# Changing a minibinder against N-(5'-phosphoribosyl)anthranilate isomerase

The surface this binder covers is a patch of strands and loops, where valine and aromatic side chains lie among charged ones. It belongs to N-(5'-phosphoribosyl)anthranilate isomerase from Campylobacterota, an enzyme of tryptophan biosynthesis. All structures and binding effects here are computed, and only experiments could confirm them.

The target sequence is: MKIKICGITNLEDALDAIEAGADAIGFVFYKKSPRYIEAKEARKIVKKLPPFIQTVGLFVNETAENINKICDEALINLAQVYDDNSLIEYEKLRTKYIKVLRAKSKDDILKNANEYILVDAFVEEFGGAGKRVALQWFDNVDCSKFILAGGLNEKNLKELKGYNFFGVDVSSGVEISKGKKDKQKMFNFVKAANEI

The 82-residue binder starts as: QELKDMSPEELRAEARRRAEAQGNTAALEALRRMSPEELRAMFNDFRFLQAVDSSLTVDDFEEITKGEYDGKTEVLRALRKP

Co-folded model of the target and the binder:
Amino acid sequence: MKIKICGITNLEDALDAIEAGADAIGFVFYKKSPRYIEAKEARKIVKKLPPFIQTVGLFVNETAENINKICDEALINLAQVYDDNSLIEYEKLRTKYIKVLRAKSKDDILKNANEYILVDAFVEEFGGAGKRVALQWFDNVDCSKFILAGGLNEKNLKELKGYNFFGVDVSSGVEISKGKKDKQKMFNFVKAANEI
Amino acid sequence: QELKDMSPEELRAEARRRAEAQGNTAALEALRRMSPEELRAMFNDFRFLQAVDSSLTVDDFEEITKGEYDGKTEVLRALRKP
């Protein structure tokens, strides 16, 4: 199973994520996010990474022109795109991309099982208690092209045993605070992910 | 119709309808102080921040925006419940 740690804002956290065993490092290019990083700062980090680490840029309702510009500047090899308003002219993207599916039902999952996609299966519970991926939606589904995201941490990864997800994505579940990673949490998450 | 696809006026009407059904007087009071355009802007900011981090709570949003939506965020709590 492949492991992406997203929301990297500094070199130390990037290198700690890789030491923990992450396959991919994610950078957020949405300015209002506390995890936001400028393209030139991301570039400085990327230039110091080991050679086999995938670099991913997260974009929210951004144009193909700006995605291309930022990916070129930051040395991003994969654009993770949330394109709610259909703003992206995908034929104009020069960077390889994956889409984010914000799944709300099993039907959403079934319709998208034929492409590599990041599935944010966030299950909202009233009252703020525990955020969980709605795993029942993936029963009897070929998940080999899905990257699962949304509320993952070391504690809930065991529930993925028996599914064939391509990978998992984590951000807040391995943080001390928004935009700052916890080294031990990253190690524990990667260890748990490798044990399923 | 999904909330994201509503006009600003439709979204405000829907927020009012949900807040009334919930007995959420704080949200109703906040709605009285908001234009439809302000509500749409706050909703989009929250929604786009959730696209980055789907576990983001309204409390997190209040902290991130540092008073930009002073006294108005209860409307988001009302909208998160049908």
């Amino acid at each position: 199973m492949k492991i992406k740690i997203c929301g990297i804002t500094n070199l130390e956290d990037a290198l700690d994520a890789i030491e923990a065993g992450a396959d991919a490092i994610g950078f957020v290019f949405y300015k209002k996010s506390p995890r936001y990083i400028e393209a030139k700062e991301a570039r400085k980090i990327v230039k110091k990474l080991p050679p086999f680490i995938q670099t991913v840029g997260l974009f929210v309702n951004e144009t193909a022109e700006n995605i291309n510009k930022i990916c070129d500047e930051a040395l991003i090899n994969l654009a993770q795109v949330y394109d709610d308003n259909s703003l992206i002219e995908y034929e104009k993207l020069r960077t390889k991309y994956i889409k984010v599916l914000r799944a709300k039902s099993k039907d959403d999952i079934l319709k998208n099982a034929n492409e590599y996609i990041l599935v944010d299966a966030f299950v909202e519970e009233f009252g703020g208690a525990g955020k969980r991926v709605a795993l029942q939606w993936f029963d009897n589904v070929d998940c080999s092209k899905f990257i699962l995201a949304g509320g993952l941490n070391e504690k809930n990864l065991k529930e993925l045993k028996g599914y064939n997800f391509f990978g998992v994505d984590v951000s807040s579940g391995v943080e001390i605070s928004k935009g700052k990673k916890d080294k031990q949490k990253m190690f524990n998450f990667v260890k748990a992910a490798n044990e399923i | 119709q999904e909330l994201k696809d509503m006009s600003p006026e439709e979204l405000r009407a829907e927020a009012r309808r949900r807040a009334e059904a919930q007995g959420n007087t704080a949200a109703l009071e906040a709605l009285r102080r908001m234009s439809p355009e302000e509500l749409r802007a706050m909703f989009n900011d929250f929604r786009f921040l959730q696209a980055v981090d789907s576990s983001l709570t309204v409390d997190d949003f209040e902290e991130i925006t540092k008073g930009e939506y002073d006294g108005k965020t209860e409307v988001l709590r009302a909208l998160r419940k049908p």

Each variant is compared with the baseline, the best design up to that point.

## Aspartate 45 to serine

We begin with aspartate 45 to serine, for which predicted binding worsens sharply. In the binder's third helix, Asp45 rests against the target's Lys32 and forms a salt bridge with it. Serine is shorter and uncharged, and the variant has no reliable docked structure, suggesting that this pairing matters.

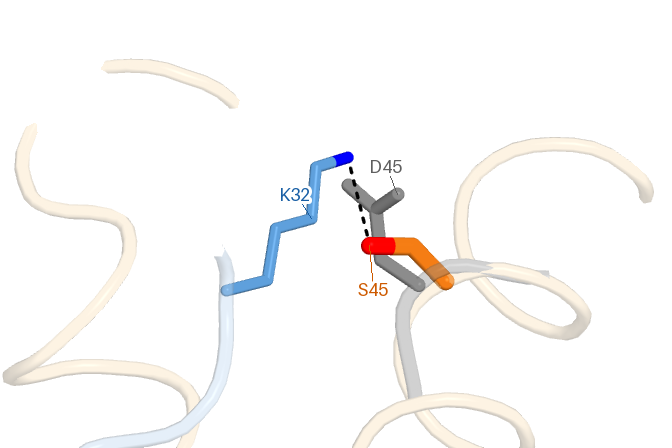
Aspartate 45 to serine near target Lys32, with the old side chain gray, the new one orange and target residues blue. Throughout, dashed lines are the polar contacts of just the one model drawn; a bond that most other predictions lack is treated as absent in the text.

## Isoleucine 64 to methionine

The isoleucine 64 to methionine variant is predicted to bind worse than the baseline. Both side chains reach from the fourth helix to the target's Pro34 and Lys178, so the contacts don't explain the drop. The more flexible methionine may simply cost more to hold in place.

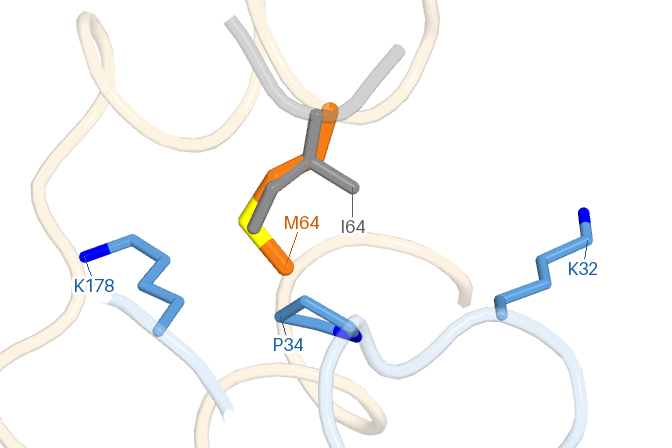
Isoleucine 64 to methionine, with target Lys32, Pro34 and Lys178.

## Serine 55 to arginine

If serine 55 changes to arginine, the complex is expected to form about as readily. This loop position trades a hydrogen bond to the target's Ser172 for contact with its Gly151, while binder Lys4 stops packing against target Asp84. The gains and losses may cancel, and the baseline keeps serine.

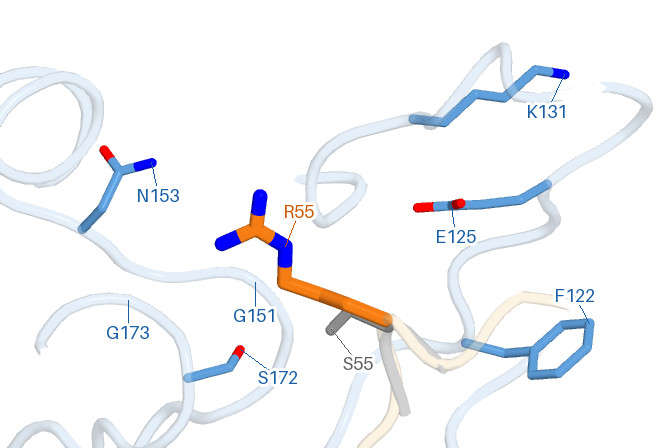
Serine 55 to arginine, with target residues including Gly151 and Ser172.

## Arginine 80 to methionine

For arginine 80 to methionine, computed binding falls steeply. Arg80, in the fifth helix, makes a salt bridge with the target's Glu124. Methionine offers length without charge, and no dependable complex emerges, probably because that attraction is gone.

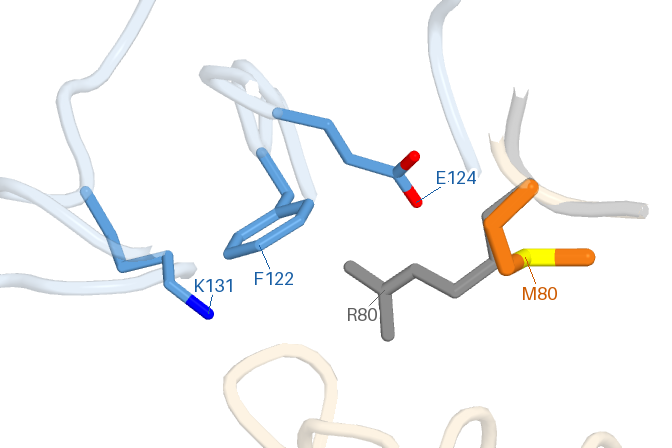
Arginine 80 to methionine, overlaid on the baseline's pose, with target Phe122, Glu124 and Lys131.

## Asparagine 44 to aspartate

Against the baseline, asparagine 44 to aspartate gives roughly equivalent predicted binding. Neither side chain at this third-helix position keeps steady contact with the target, so the new charge has no evident partner. Binder Arg47 loses its hydrogen bond to target Tyr82 at little apparent cost. The change is not kept.

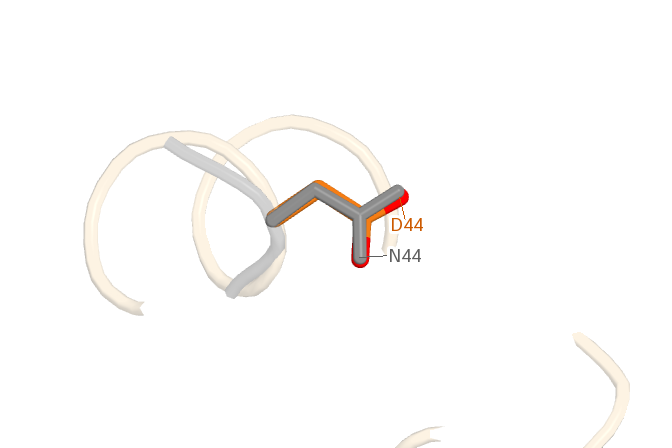
Asparagine 44 to aspartate, with no target residue near enough to show.

## Leucine 56 to proline

With leucine 56 changed to proline, the complex is expected to form far less readily. Leu56 only grazes the target's Lys178, yet the variant's placement becomes uncertain. Proline restricts the backbone and removes an amide hydrogen, which could distort the loop carrying binder Asp53, Ser54 and Ser55.

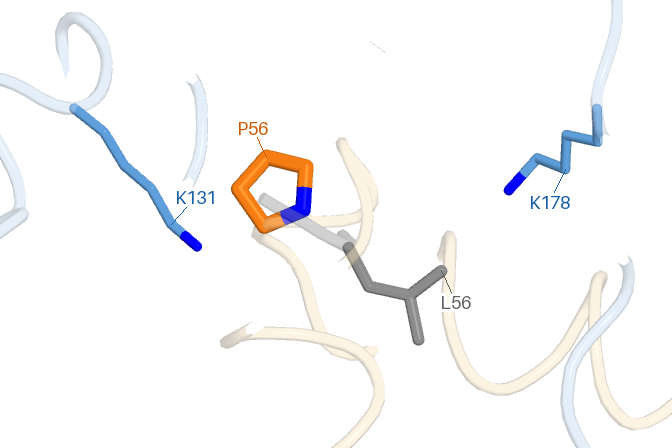
Leucine 56 to proline, with target Lys131 and Lys178.

## Alanine 51 to lysine

Next is alanine 51 to lysine, and predicted binding is much weaker. Ala51, in the third helix, nestles against the target's Val60 and Tyr82. The variant yields no trustworthy arrangement, plausibly because a long, charged side chain fits poorly where a methyl group sat.

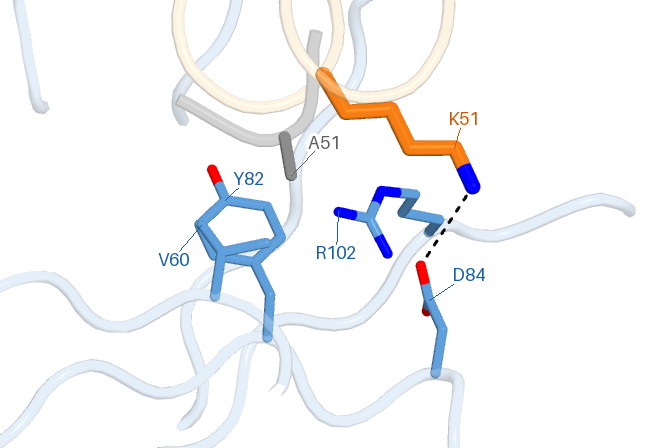
Alanine 51 to lysine, with target Val60, Tyr82, Asp84 and Arg102.

## Leucine 49 to lysine

The leucine 49 to lysine variant falls far below the baseline in computed binding. From the third helix, Leu49 lies against the target's Tyr30, Lys32 and Ser33. With lysine there is no convincing docked structure. The likely problems are poorer nonpolar packing and a positive charge beside target Lys32.

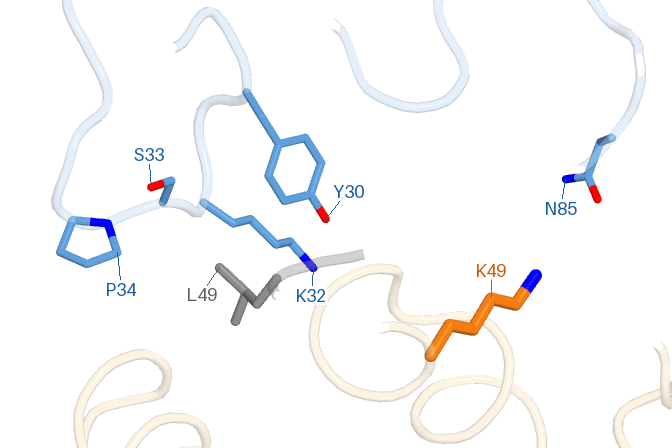
Leucine 49 to lysine, overlaid on the baseline's pose, with target residues including Tyr30, Lys32 and Ser33.

## Aspartate 53 to asparagine

If aspartate 53 becomes asparagine, the complex is predicted to form much less readily. Asp53, in the loop after the third helix, leans on the target's Arg35 and forms a salt bridge with it. Asparagine has nearly the same shape, yet the binder finds no clear position, which points to the missing charge.

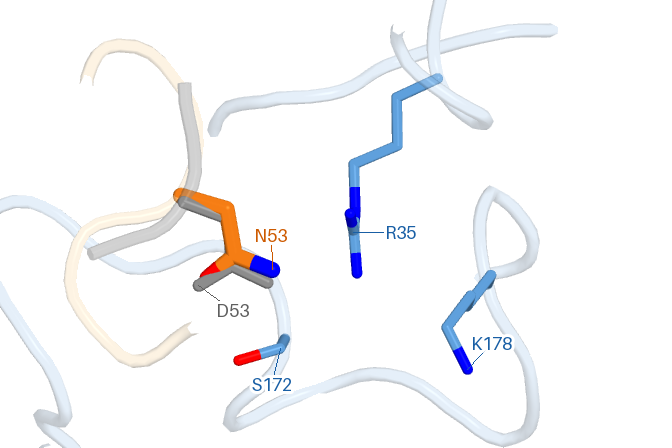
Aspartate 53 to asparagine, with target Arg35, Ser172 and Lys178.

## Leucine 49 to arginine

For leucine 49 to arginine, predicted binding drops sharply. Leucine's fit against the target's Tyr30, Lys32 and Ser33 again gives way to an unresolved complex. Two different positive side chains now give the same result, supporting the idea that this spot prefers a nonpolar one.

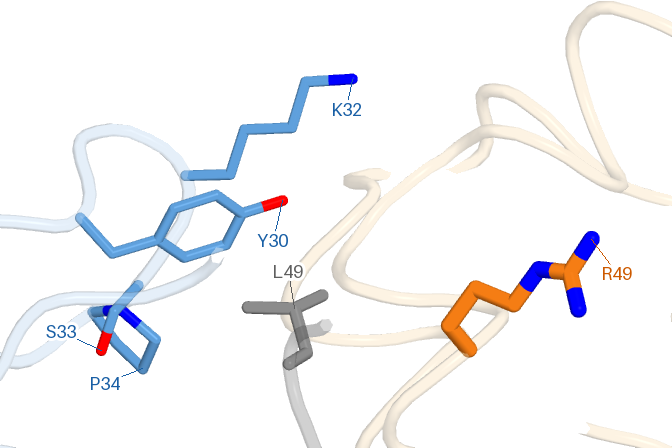
Leucine 49 to arginine, overlaid on the baseline's pose, with target Tyr30, Lys32, Ser33 and Pro34.

## Lysine 4 to leucine

Compared with the baseline, lysine 4 to leucine is predicted to bind far worse. Lys4, in a loop near the binder's N-terminus, touches the target's Asp84 and pairs with its charge. Leucine cannot make that salt bridge, which may be why the variant has no reliable placement.

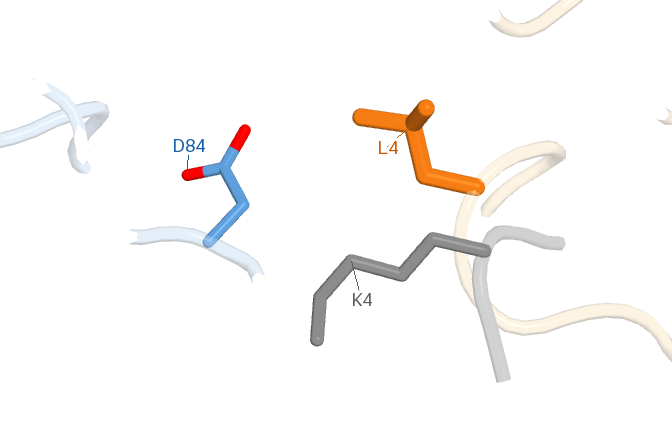
Lysine 4 to leucine, with target Asp84.

## Aspartate 45 to glutamate

When aspartate 45 becomes glutamate, the complex is expected to form far less readily. Glutamate keeps the charge that pairs with the target's Lys32 and adds just one methylene group, but no dependable structure results. Taken with the serine variant, this suggests that both charge and reach matter here.

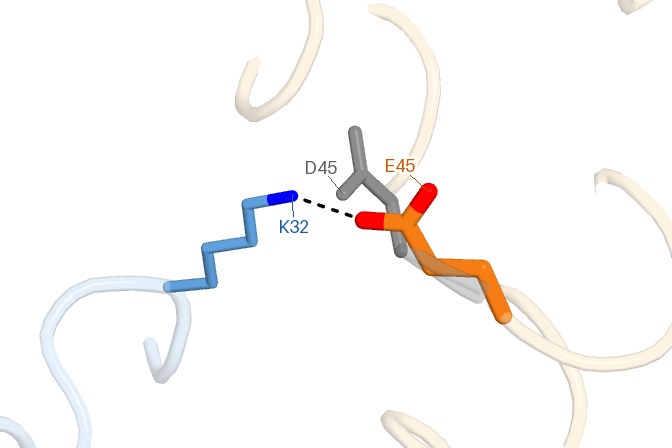
Aspartate 45 to glutamate, with target Lys32.

## Aspartate 53 to lysine

With aspartate 53 to lysine, computed binding worsens greatly. The change puts a positive charge where the binder had a salt bridge to the target's Arg35, and the docking becomes uncertain. Repulsion may contribute, though neutral asparagine suggests that losing the negative charge is enough.

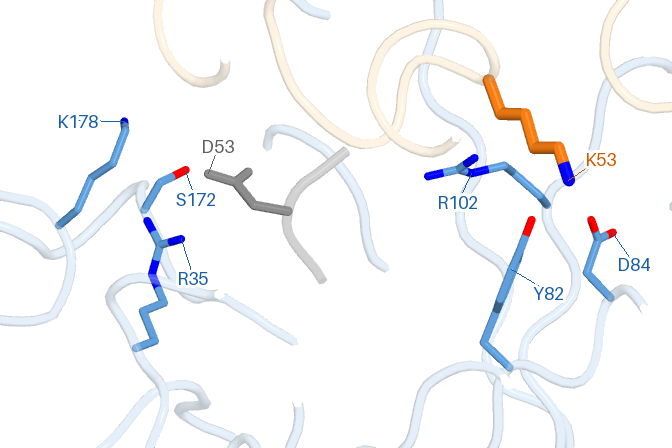
Aspartate 53 to lysine, overlaid on the baseline's pose, with target residues including Arg35 and Lys178.

## Glutamate 62 to glutamine

The glutamate 62 to glutamine variant is predicted to bind better than the baseline. This fourth-helix position makes no lasting contact with the target before or after, so the contacts don't account for the gain. Removing a charge might act indirectly, through the binder's own structure. This variant becomes the baseline.

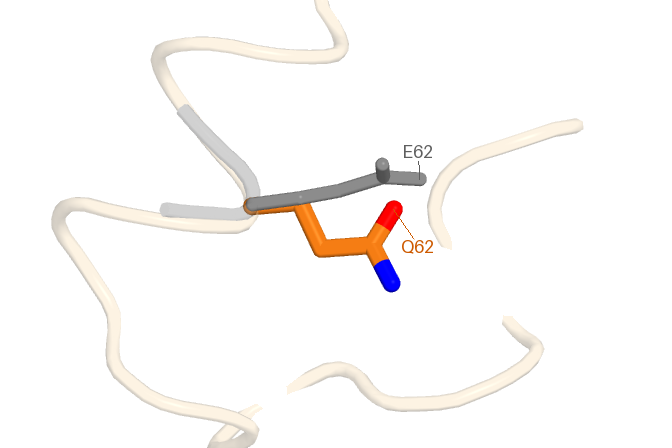
Glutamate 62 to glutamine, with no target residue near enough to show.

## Phenylalanine 48 to asparagine

If phenylalanine 48 changes to asparagine, the complex is expected to form more readily. Phe48, in the third helix, presses against the target's Tyr30, Val60 and Asn61. Asparagine still packs against the first two and makes a hydrogen bond to Asn61, so a small amide may suit this partly polar spot better than a ring. The gain comes even though binder Arg47 now sits near the like charge of target Arg102. The new baseline carries both Asn48 and Gln62.

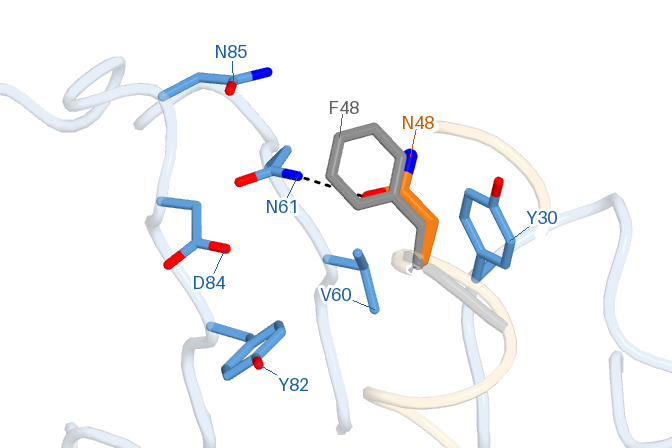
Phenylalanine 48 to asparagine, with target residues including Tyr30, Val60 and Asn61.

## Alanine 51 to methionine

For alanine 51 to methionine, predicted binding worsens. Methionine keeps alanine's contacts with the target's Val60 and Tyr82, reaches Asp84, and gains a backbone hydrogen bond to Tyr82. Other contacts appear too, including a salt bridge from binder Asp53 to target Lys178.

However, binder Val52 leaves target Tyr30, Asp53 stops packing against target Arg35, and binder Ser54 loses a backbone hydrogen bond to target Lys131. The extra bulk seems to shift its neighbors, and as with lysine, the baseline's alanine is preferred.

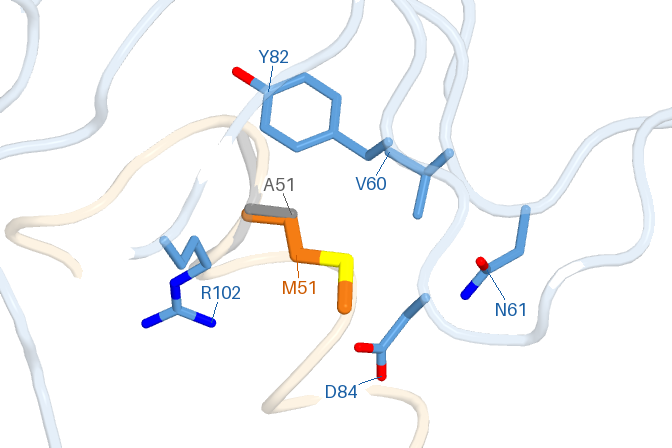
Alanine 51 to methionine, with target residues including Val60, Tyr82 and Asp84.

## Aspartate 53 to methionine

The aspartate 53 to methionine variant is far worse than the baseline in predicted binding. Methionine lies against the target's Pro34 and Lys178, giving up the salt bridge to Arg35. Binder Val52 trades target Tyr30 for Leu58, and binder Ser54 loses its hydrogen bonds to target Asp120 and Lys131. All three replacements at position 53 lack a negative charge, the simplest explanation for their shared result.

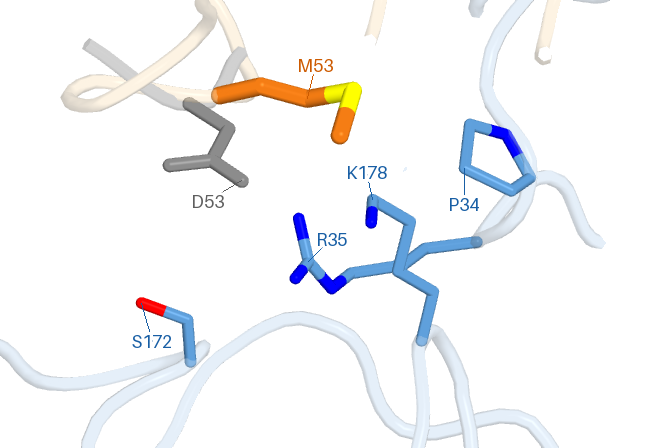
Aspartate 53 to methionine, with target Pro34, Arg35, Ser172 and Lys178.

## Valine 52 to phenylalanine

With valine 52 changed to phenylalanine, the complex is expected to form much less readily. Val52, at the end of the third helix, fits against the target's Val28, Tyr30 and Ser33. The ring keeps the first two and exchanges Ser33 for Leu58 and Val60.

In the following loop, binder Ser54 loses its hydrogen bonds to target Asp120 and Lys131, and binder Ser55 loses its bond to target Ser172. New links from Asp53 to target Lys178 and from Ser54 to the backbone of target Gly151 apparently cannot compensate. The ring probably pushes the loop out of position, and the baseline keeps valine.

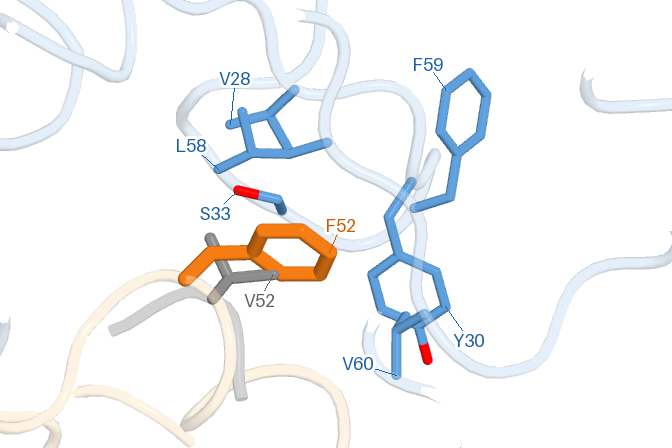
Valine 52 to phenylalanine, with target residues including Val28, Tyr30, Leu58 and Val60.

## What this target wants from a binder

The best design carries glutamate 62 to glutamine and phenylalanine 48 to asparagine. It is predicted to bind far better than the starting design, and its interface is modelled with confidence.

Its sequence is: QELKDMSPEELRAEARRRAEAQGNTAALEALRRMSPEELRAMFNDFRNLQAVDSSLTVDDFQEITKGEYDGKTEVLRALRKP

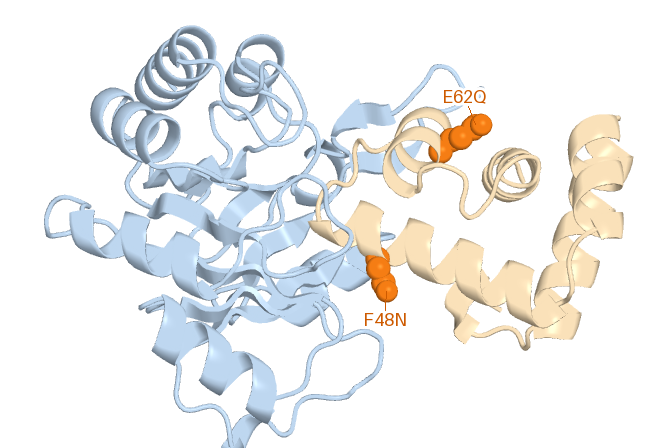
The final complex, with the target pale blue, the binder pale orange and the changed side chains as orange spheres.

The predictions favor compact nonpolar side chains on the binder's third helix: Leu49 against target Tyr30, Ala51 against target Val60 and Tyr82, and Val52 against target Val28 and Tyr30. Beside them, position 48 does better with an asparagine that hydrogen bonds to target Asn61.

Around that core, they favor matched charges: binder Asp45 with target Lys32, Asp53 with target Arg35, and Arg80 with target Glu124. Lysine is preferred to leucine at binder position 4, although its contact with target Asp84 is absent from the final model. Isoleucine is preferred to methionine at 64, and glutamine to glutamate at 62, for reasons the contacts leave open. Binder positions 44 and 55 each tolerate the one change tried.

The changes to avoid, on these predictions, are added bulk at binder positions 51 and 52, positive charge at 49, proline at 56, and removing the charge at 45, 53 or 80. Even lengthening Asp45 to glutamate is disfavored. New contacts appear to be a poor trade when they disturb the hydrogen bonds that binder Ser54 makes with the target.